The target is the cellobiose-specific IIA component of the PTS system from Lactobacillaceae.

Target sequence: MDEKQLQKAMNLIAYAGNSRSQSVIAMNLAEEGEIEKARQQLEAAKKELHQAHNIQTAWMSAEMNGENVEKSLLLIHSQDHFMAADIMLTVAEKYINLNQQLKKLEEHD

Starting antibody Fv, numbered sequentially along each chain: VH: EVQLVQSGAEVKKPGSSVKVSCKASGYIFSIYLISWVRQAPGQGLEWMGVILPIYDTTNYAQKFQGRVTITADESTSTAYMELSSLRSEDTAVYYCARLDILSGTFFAYWGQGTLVTVSS VL: NFMLTQPHSVSESPGKTVTISCTRSSGDGNFLGLQWYQQRPGSAPTTVIYEYYKRPSGVPDRFSGSIDSSSNSASLTISGLKTEDEADYYCQSFEPGLGGMVFGGGTKLTVL

Computed backbone of the complex, before any changes:
Amino acid sequence: MDEKQLQKAMNLIAYAGNSRSQSVIAMNLAEEGEIEKARQQLEAAKKELHQAHNIQTAWMSAEMNGENVEKSLLLIHSQDHFMAADIMLTVAEKYINLNQQLKKLEEHD
Amino acid sequence: EVQLVQSGAEVKKPGSSVKVSCKASGYIFSIYLISWVRQAPGQGLEWMGVILPIYDTTNYAQKFQGRVTITADESTSTAYMELSSLRSEDTAVYYCARLDILSGTFFAYWGQGTLVTVSS
Amino acid sequence: NFMLTQPHSVSESPGKTVTISCTRSSGDGNFLGLQWYQQRPGSAPTTVIYEYYKRPSGVPDRFSGSIDSSSNSASLTISGLKTEDEADYYCQSFEPGLGGMVFGGGTKLTVL
Repeated sequence: MDEKQLQKAMNLIAYAGNSRSQSVIAMNLAEEGEIEKARQQLEAAKKELHQAHNIQTAWMSAEMNGENVEKSLLLIHSQDHFMAADIMLTVAEKYINLNQQLKKLEEHD
Repeated sequence: EVQLVQSGAEVKKPGSSVKVSCKASGYIFSIYLISWVRQAPGQGLEWMGVILPIYDTTNYAQKFQGRVTITADESTSTAYMELSSLRSEDTAVYYCARLDILSGTFFAYWGQGTLVTVSS
Repeated sequence: NFMLTQPHSVSESPGKTVTISCTRSSGDGNFLGLQWYQQRPGSAPTTVIYEYYKRPSGVPDRFSGSIDSSSNSASLTISGLKTEDEADYYCQSFEPGLGGMVFGGGTKLTVL
């Protein structure tokens, strides 16, 4: 693994981890009744996940073009971060929708 | 229990080099990133660089590029930071710190620090 | 490249609440992870907050972290201040492209 591949792996992990954390923050905002802020936070999470996806896609394209792409435990681990962030994004969106409905119900009681 | 134990304080002359060690225990040394961070007297924390021991792959802060060398010895679970062409402004406490990238979090265990004094 | 800006010092009385800010200098990016470290005089730093809001085991829940995307800032809040909280506090984030850590300049908390 050369320095550039270490940097890409670290960036993928950082963007994916950040997206996951942003999704959790969005869910916390929704619990507090801040639905619009929660959705803005979720949009930030989507943008971060897109950055992680771009790194992943660039790696796959380089391998398909016959470039030497070193496979490592760190690279494999970075895919776990990506998957966790992707799932969390879906969960957070549904969690925000649920809290929005709960807020509407509480307002009509 | 994760521990990072650093080598003792050093006094160096300008123009010389220093090599600080950081012996790790309580975890699988090879698969965790080790960063080096310094703190000049009365000043803040300054990141110097990082190593991934299993691949011996480094990344250095631009300020230290060309003067810093970070290495690791997997057989002794020890990381090293060498800083060359020392100046008086390199007087600082030097810390090693572990990044916890495998758990999906970025937090560090810290060594106790090594005071390096550069004086004529 | 970006910088993390913190107030140089803050002070407050025991039992009160203090908030320490950390602001990212570039306008276009979010933080990429955010940690808070406590450093008492003569000691190595210790982590009090990681990933914006999480507390390591042993850190009391009167320490909390938050983020304000509208002001591109994060905050460490310490409620129920105790004299042992008197320390320097640093925020830290990740810098993409270099794979490195960026520290804020540090904030000296005085408990009067």

All structures and binding effects described here are computed predictions, not measurements.

## Trial 1: Light positions 30 and 53

Light N30R+Y53M improves predicted binding over the starting design. In CDR-L1, light N30 only grazes target Q22, A44 and E48, and the arginine replacing it lies near target K47, a like charge. In CDR-L2, light Y53 rests against target V24 and I25, whereas methionine keeps only the I25 contact. Heavy N59 also comes to pack against target Q7.

A flexible, nonpolar methionine suits a hydrophobic patch on a helix, but the contacts do not clearly explain the gain, and neither change can be credited alone. Both are carried forward to form the baseline, the best design so far.

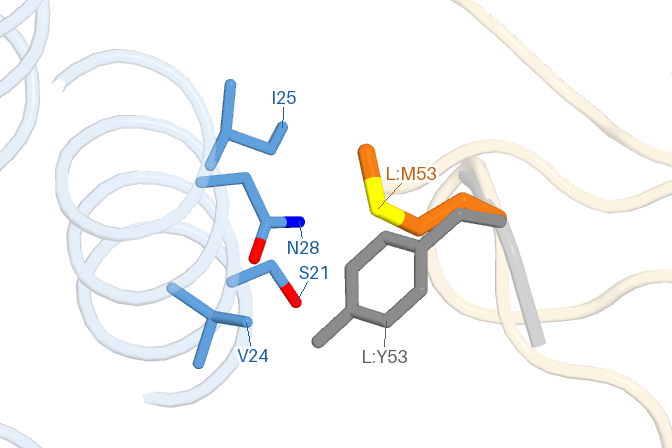
Light Y53M is shown with the old side chain in gray, the new one in orange, and target S21, V24, I25 and N28 in blue. The close-ups each come from a single predicted structure, whose polar contacts are dashed; the text follows the consensus of the predictions, so the two can differ.

## Trial 2: Heavy position 101

With heavy I101Q, predicted binding is essentially unchanged. The isoleucine, in CDR-H3, packs against target H77 and makes backbone hydrogen bonds to target H77 and H81. Glutamine retains only the bond to H77, and heavy L52 loses contact with target L6. Since a polar residue serves about as well, the isoleucine's packing probably contributes little. The baseline stays as it is.

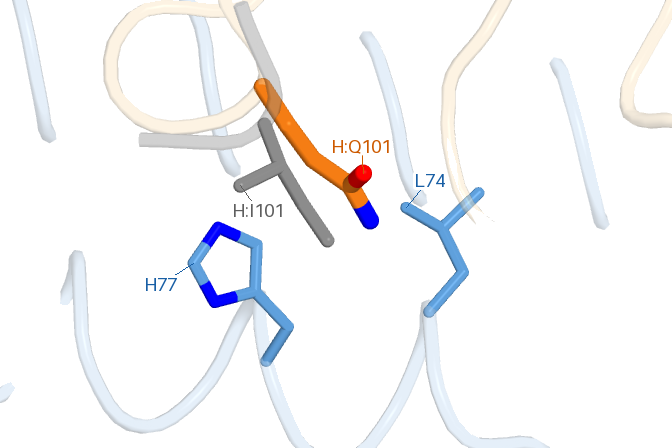
Heavy I101Q is shown beside target L74 and H77.

## Trial 3: Light positions 33 and 94

Light G33L+F94Y ranks about level with the baseline. In CDR-L1, leucine keeps the glycine's backbone hydrogen bond to target N18 and adds packing against target A14, G17 and N18. In CDR-L3, tyrosine preserves the phenylalanine's contacts with target M10, N11 and A14 and adds a hydrogen bond to N11.

Elsewhere, light E51 gains a hydrogen bond to target S21, and heavy I101 trades its bond to target H77 for contact with target M10 and I13. Heavy L52 and T57 lose packing against target L74 and M1, respectively. The gains and losses may cancel, and the pair is not adopted here.

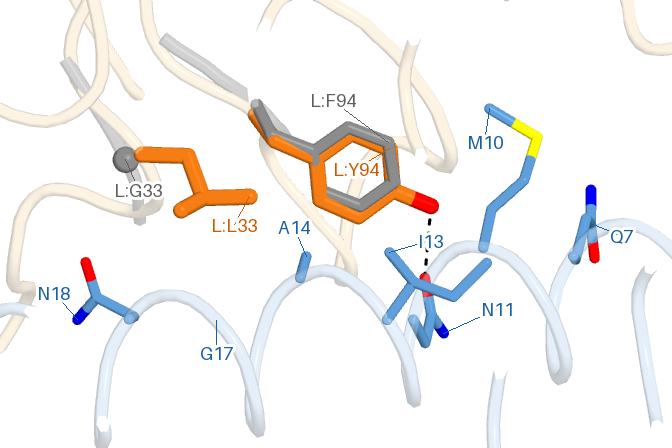
Light G33L+F94Y is shown with target Q7, M10, N11, I13, A14, G17 and N18.

## Trial 4: Heavy 101 with light 32, 33 and 94

Predicted affinity rises when heavy I101Q is combined with light L32I+G33L+F94Y. In CDR-L1, light I32 covers target A14, Y15 and N18, as the leucine does in the baseline. Light L33 adds packing against target G17 and N18, while light Y94 hydrogen-bonds to both the side chain and backbone of target N11. Light E51 again bonds to target S21. Heavy Q101 gives up the isoleucine's contacts with target H77 and H81, and heavy T105 leaves target A14.

Only light L32I is new to this trial, and its β-branched side chain may fit the helix surface better. It is not tested alone, however, so the gain could also come from the changes acting together. All four enter the baseline.

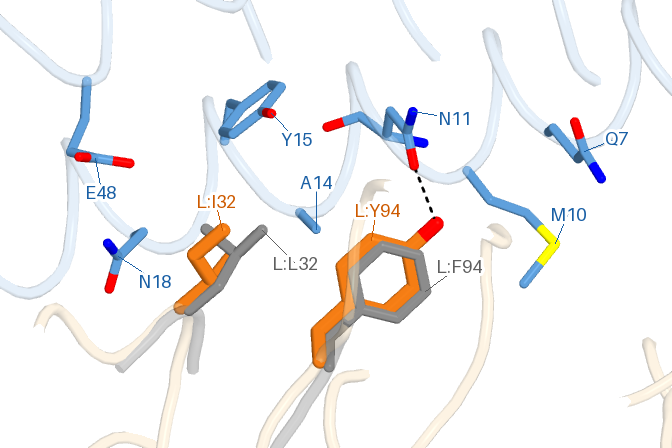
Light L32I+F94Y is shown with target Q7, M10, N11, A14, Y15, N18 and E48.

## Trial 5: Heavy 50 with light 52

Heavy V50M with light Y52Q is inferior to the baseline by the score. In CDR-H2, methionine reaches target M10, where the valine has no stable contact. In CDR-L2, light Y52 hydrogen-bonds to target N18 and lies against target S21 and I25, and glutamine maintains none of this. The bond from light E51 to target S21 also disappears, although some packing is gained elsewhere.

Tyrosine offers a broad ring and a polar tip together, and their loss plausibly outweighs the added contacts, though the two changes are not separated. Neither is kept.

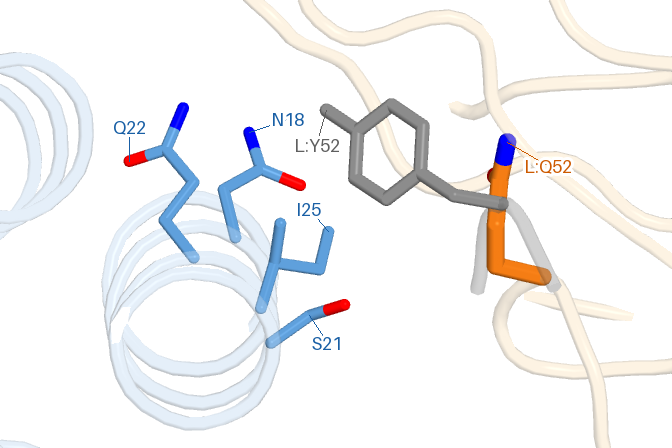
Light Y52Q is shown beside target N18, S21, Q22 and I25.

## Trial 6: Serine at light 32

Light I32S sharply reduces predicted binding. Isoleucine packs against target A14, Y15 and N18, whereas serine only brushes A14 and N18. The small polar side chain probably leaves the alanine methyl group and the tyrosine ring uncovered, with nothing to compensate. The baseline keeps isoleucine.

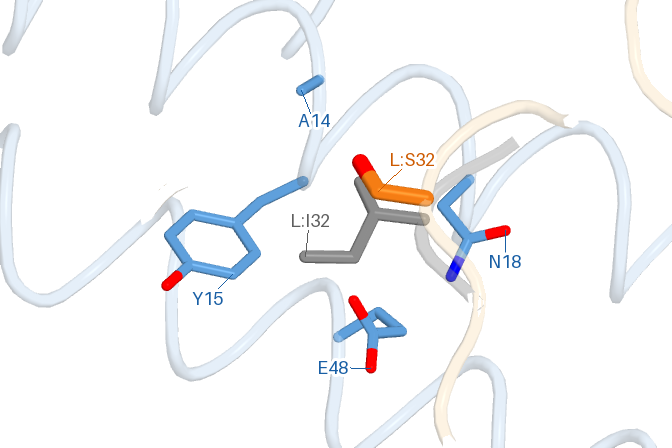
Light I32S is shown with target A14, Y15, N18 and E48.

## Trial 7: Light position 98

The design with light L98I ranks better than the baseline. This CDR-L3 residue makes only marginal contact with target Q7, whether it is leucine or isoleucine. The difference appears in its neighbors, light P96 and G97, which gain backbone hydrogen bonds to target Q7.

Isoleucine branches close to the main chain and restricts its conformations, so it may hold the loop in a shape that presents the backbone to the target. The change joins the baseline.

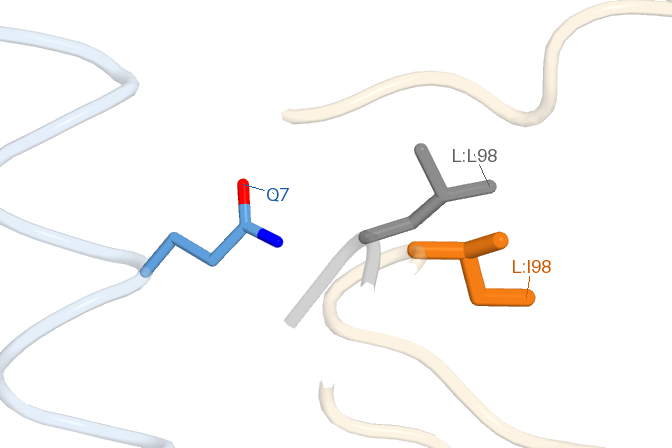
Light L98I is shown near target Q7.

## Trial 8: Heavy 104 with light 51, 94 and 96

Heavy G104K with light E51T+Y94V+P96Y ranks far worse. No reliable model of the complex emerges, so only the old contacts can be examined. Heavy G104, in CDR-H3, skims target I13, G17, R20 and H81. Light E51, in CDR-L2, forms a salt bridge with target R20 and a hydrogen bond with target S21. Light Y94 and P96 supply packing and hydrogen bonds along the target helix from Q7 to Y15.

The changes remove a negative charge and may add a positive one near target R20. They also take an aromatic ring and a rigid proline from their places in CDR-L3. Any of these could contribute, and none is carried forward.

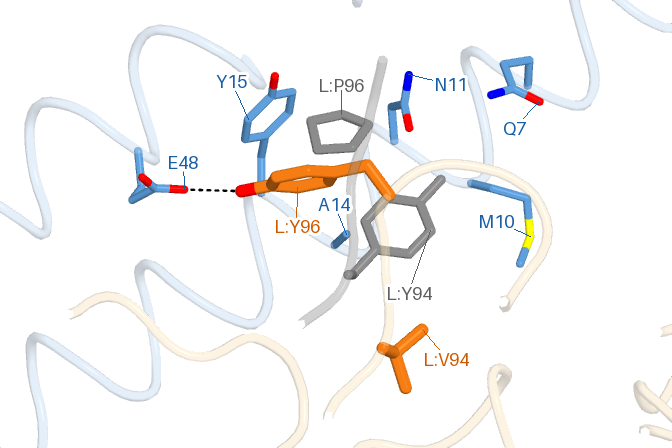
Light Y94V+P96Y is shown with target Q7, M10, N11, A14, Y15 and E48.

## Trial 9: Light position 33

Light L33G restores the starting glycine, and predicted affinity falls. The backbone hydrogen bond to target N18 survives, but the packing against target A14, G17 and N18 is lost. In CDR-H3, heavy F106 leaves target M10 and I13, and heavy L102 loses its backbone bond to target H77, while other heavy-chain contacts form.

Target A14 and G17 are small and leave a shallow space on the helix that leucine appears to fill. This single reversal shows that leucine helps in the present baseline, even though the pair containing it is neutral in trial 3. Light L33 stays.

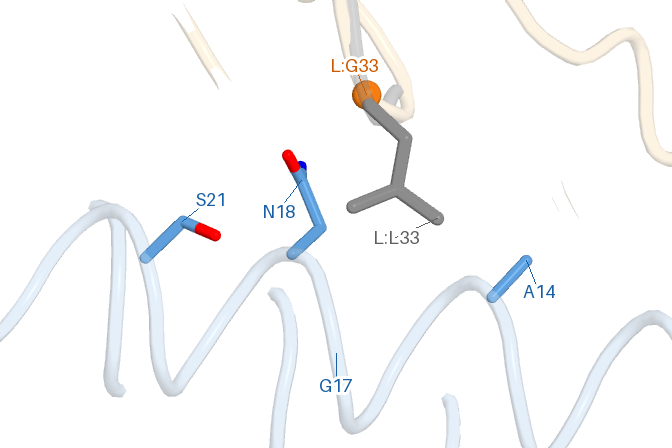
Light L33G is shown beside target A14, G17, N18 and S21.

## Trial 10: Heavy 55 with light 32, 94 and 99

Predicted binding is greatly reduced by heavy Y55E with light I32L+Y94R+G99K. In CDR-H2, glutamate keeps the tyrosine's contacts with target M1 and S72 and adds a hydrogen bond to the M1 backbone, but sits near the like charge of target E70. Light L32 touches the same residues as isoleucine. Light R94 still contacts target M10 and bonds to target N11, yet no longer packs against N11 or A14. In CDR-L3, light K99 finds no stable partner, where glycine lies just within reach of target Q7 and M10.

Charge repulsion and the loss of aromatic packing are both plausible causes, but neither is isolated. The baseline is retained.

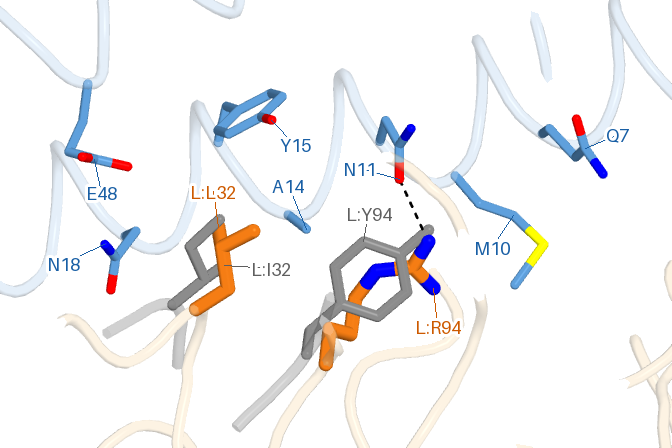
Light I32L+Y94R is shown with target Q7, M10, N11, A14, Y15, N18 and E48.

## Trial 11: Light position 99

Light G99R ranks worse than the baseline. Arginine gives up the glycine's faint contacts and makes no lasting ones of its own. Light P96 and G97 lose the backbone bonds to target Q7 gained in trial 7, and heavy N59 leaves target E3. Glycine permits backbone angles that other residues disfavor, so replacing it probably reshapes CDR-L3. The glycine is kept.

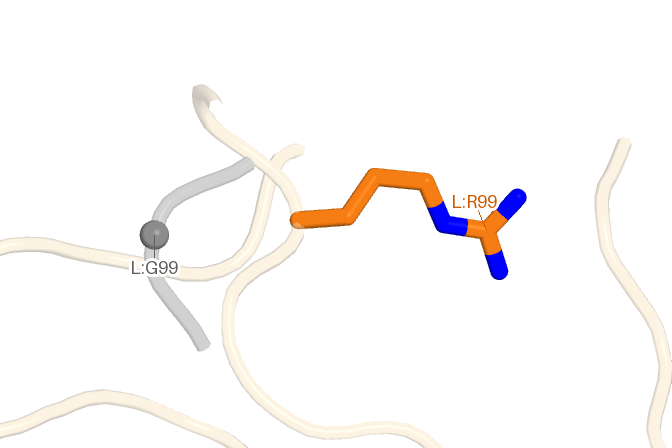
Light G99R is shown with the old binder superimposed on the new pose, with no target residue near enough to draw.

## Trial 12: Heavy positions 57 and 58

Heavy T57W+T58E is inferior by the score. In CDR-H2, heavy T57 hydrogen-bonds to the backbone of target M1 and touches target D2 and L6. Tryptophan loses that bond and spreads across target E3, L6, Q7 and M10. Heavy T58 grazes target E3, whereas glutamate makes no persistent contact.

Meanwhile, heavy L52, N59 and F106 lose their packing against target L6, E3 and M10, respectively. The tryptophan covers these same residues, so it may be displacing its neighbors, although an effect of the glutamate cannot be excluded. Both changes are dropped.

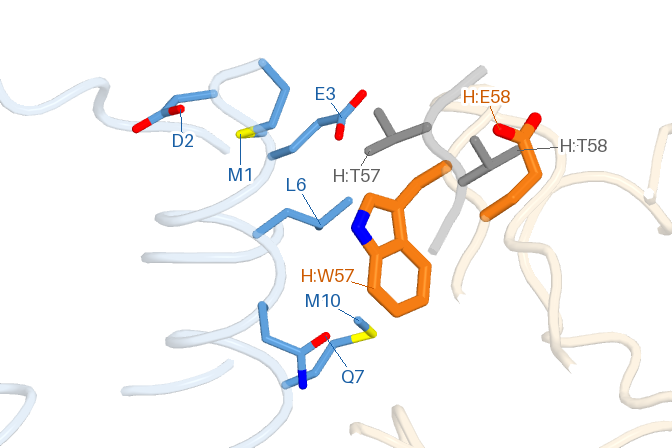
Heavy T57W+T58E is shown with target M1, D2, E3, L6, Q7 and M10.

## Trial 13: Heavy 57 with light 31, 96 and 99

With heavy T57S and light F31T+P96L+G99Q, predicted affinity falls steeply. Heavy S57 preserves the bond to target M1 but loses contact with target D2. In CDR-L1, light T31 lacks the phenylalanine's backbone bond to target N18. Light L96 retains the proline's contacts with target N11 and Y15 but not its backbone bond to target Q7, which light Q99 now touches and hydrogen-bonds to.

Replacing both proline and glycine may disturb CDR-L3 more than the new contact can repay, but no single change can be blamed. The baseline stands.

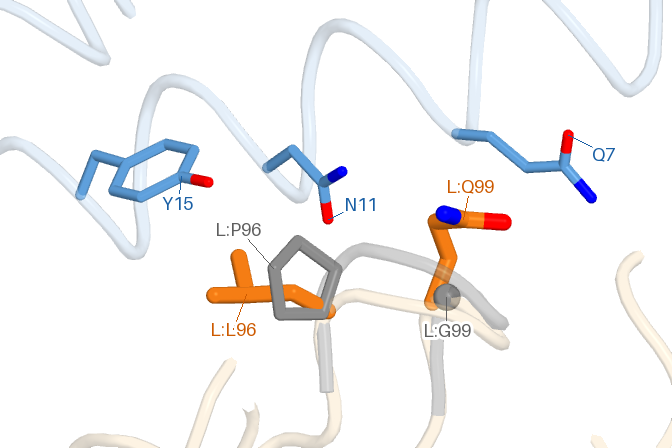
Light P96L+G99Q is shown beside target Q7, N11 and Y15.

## Trial 14: Lysine at light 32

Light I32K ranks far worse than the baseline. Lysine still contacts target Y15 and N18 and gains a salt bridge with target E48, but it leaves target A14. Heavy F106 also loses target M10 and I13, and heavy L102 loses its backbone bond to target H77.

Together with the serine result, this suggests that the position needs nonpolar bulk over target A14, which a salt bridge does not replace. Isoleucine stays.

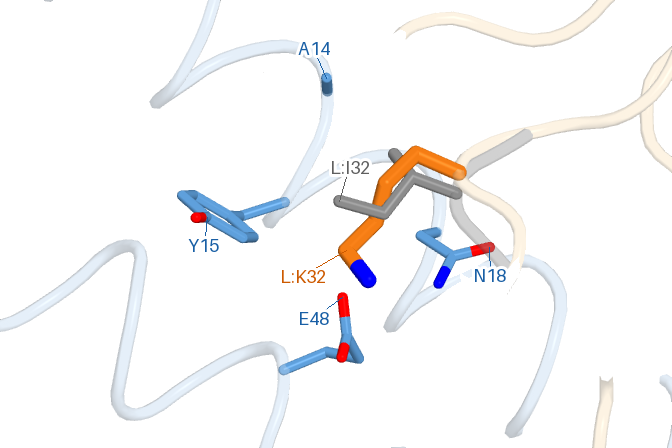
Light I32K is shown with target A14, Y15, N18 and E48.

## The final design and the target's preferences

The best design is that of trial 7, carrying heavy I101Q and light N30R+L32I+G33L+Y53M+F94Y+L98I. It ranks far better than the start, and its interface is predicted with confidence.

Final sequence: VH: EVQLVQSGAEVKKPGSSVKVSCKASGYIFSIYLISWVRQAPGQGLEWMGVILPIYDTTNYAQKFQGRVTITADESTSTAYMELSSLRSEDTAVYYCARLDQLSGTFFAYWGQGTLVTVSS VL: NFMLTQPHSVSESPGKTVTISCTRSSGDGRFILLQWYQQRPGSAPTTVIYEYMKRPSGVPDRFSGSIDSSSNSASLTISGLKTEDEADYYCQSYEPGIGGMVFGGGTKLTVL

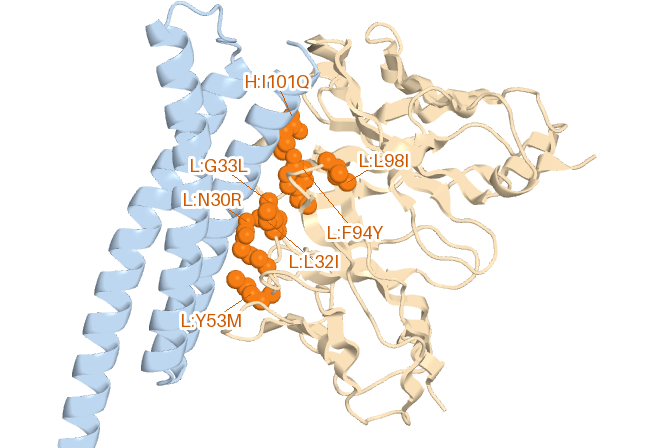
The final complex is shown with the target in pale blue, the binder in pale orange, and the side chains that differ from the start as orange spheres.

The predictions favor a binder that closely covers the target helix from Q7 to I25. The clearest preferences are for branched, nonpolar side chains at light 32 and 33, against target A14, Y15, G17 and N18. They also favor light I98 and G99, which appear to position the CDR-L3 backbone for hydrogen bonding to target Q7.

Support is less direct, coming from combined changes, for tyrosines at light 52 and 94 that both pack and hydrogen-bond, proline at light 96, an acidic light 51 opposite target R20, and threonine at heavy 57 beside target M1. In the final model, light R30 pairs with target E48, nonpolar heavy L33 and F106 cover target M10, and the backbone of heavy L102 engages target H77 and H81.

The predictions disfavor a small polar or positively charged residue at light 32, glycine at light 33, and a long side chain at light 99. More generally, they disfavor new contacts made at the expense of existing packing and backbone hydrogen bonds.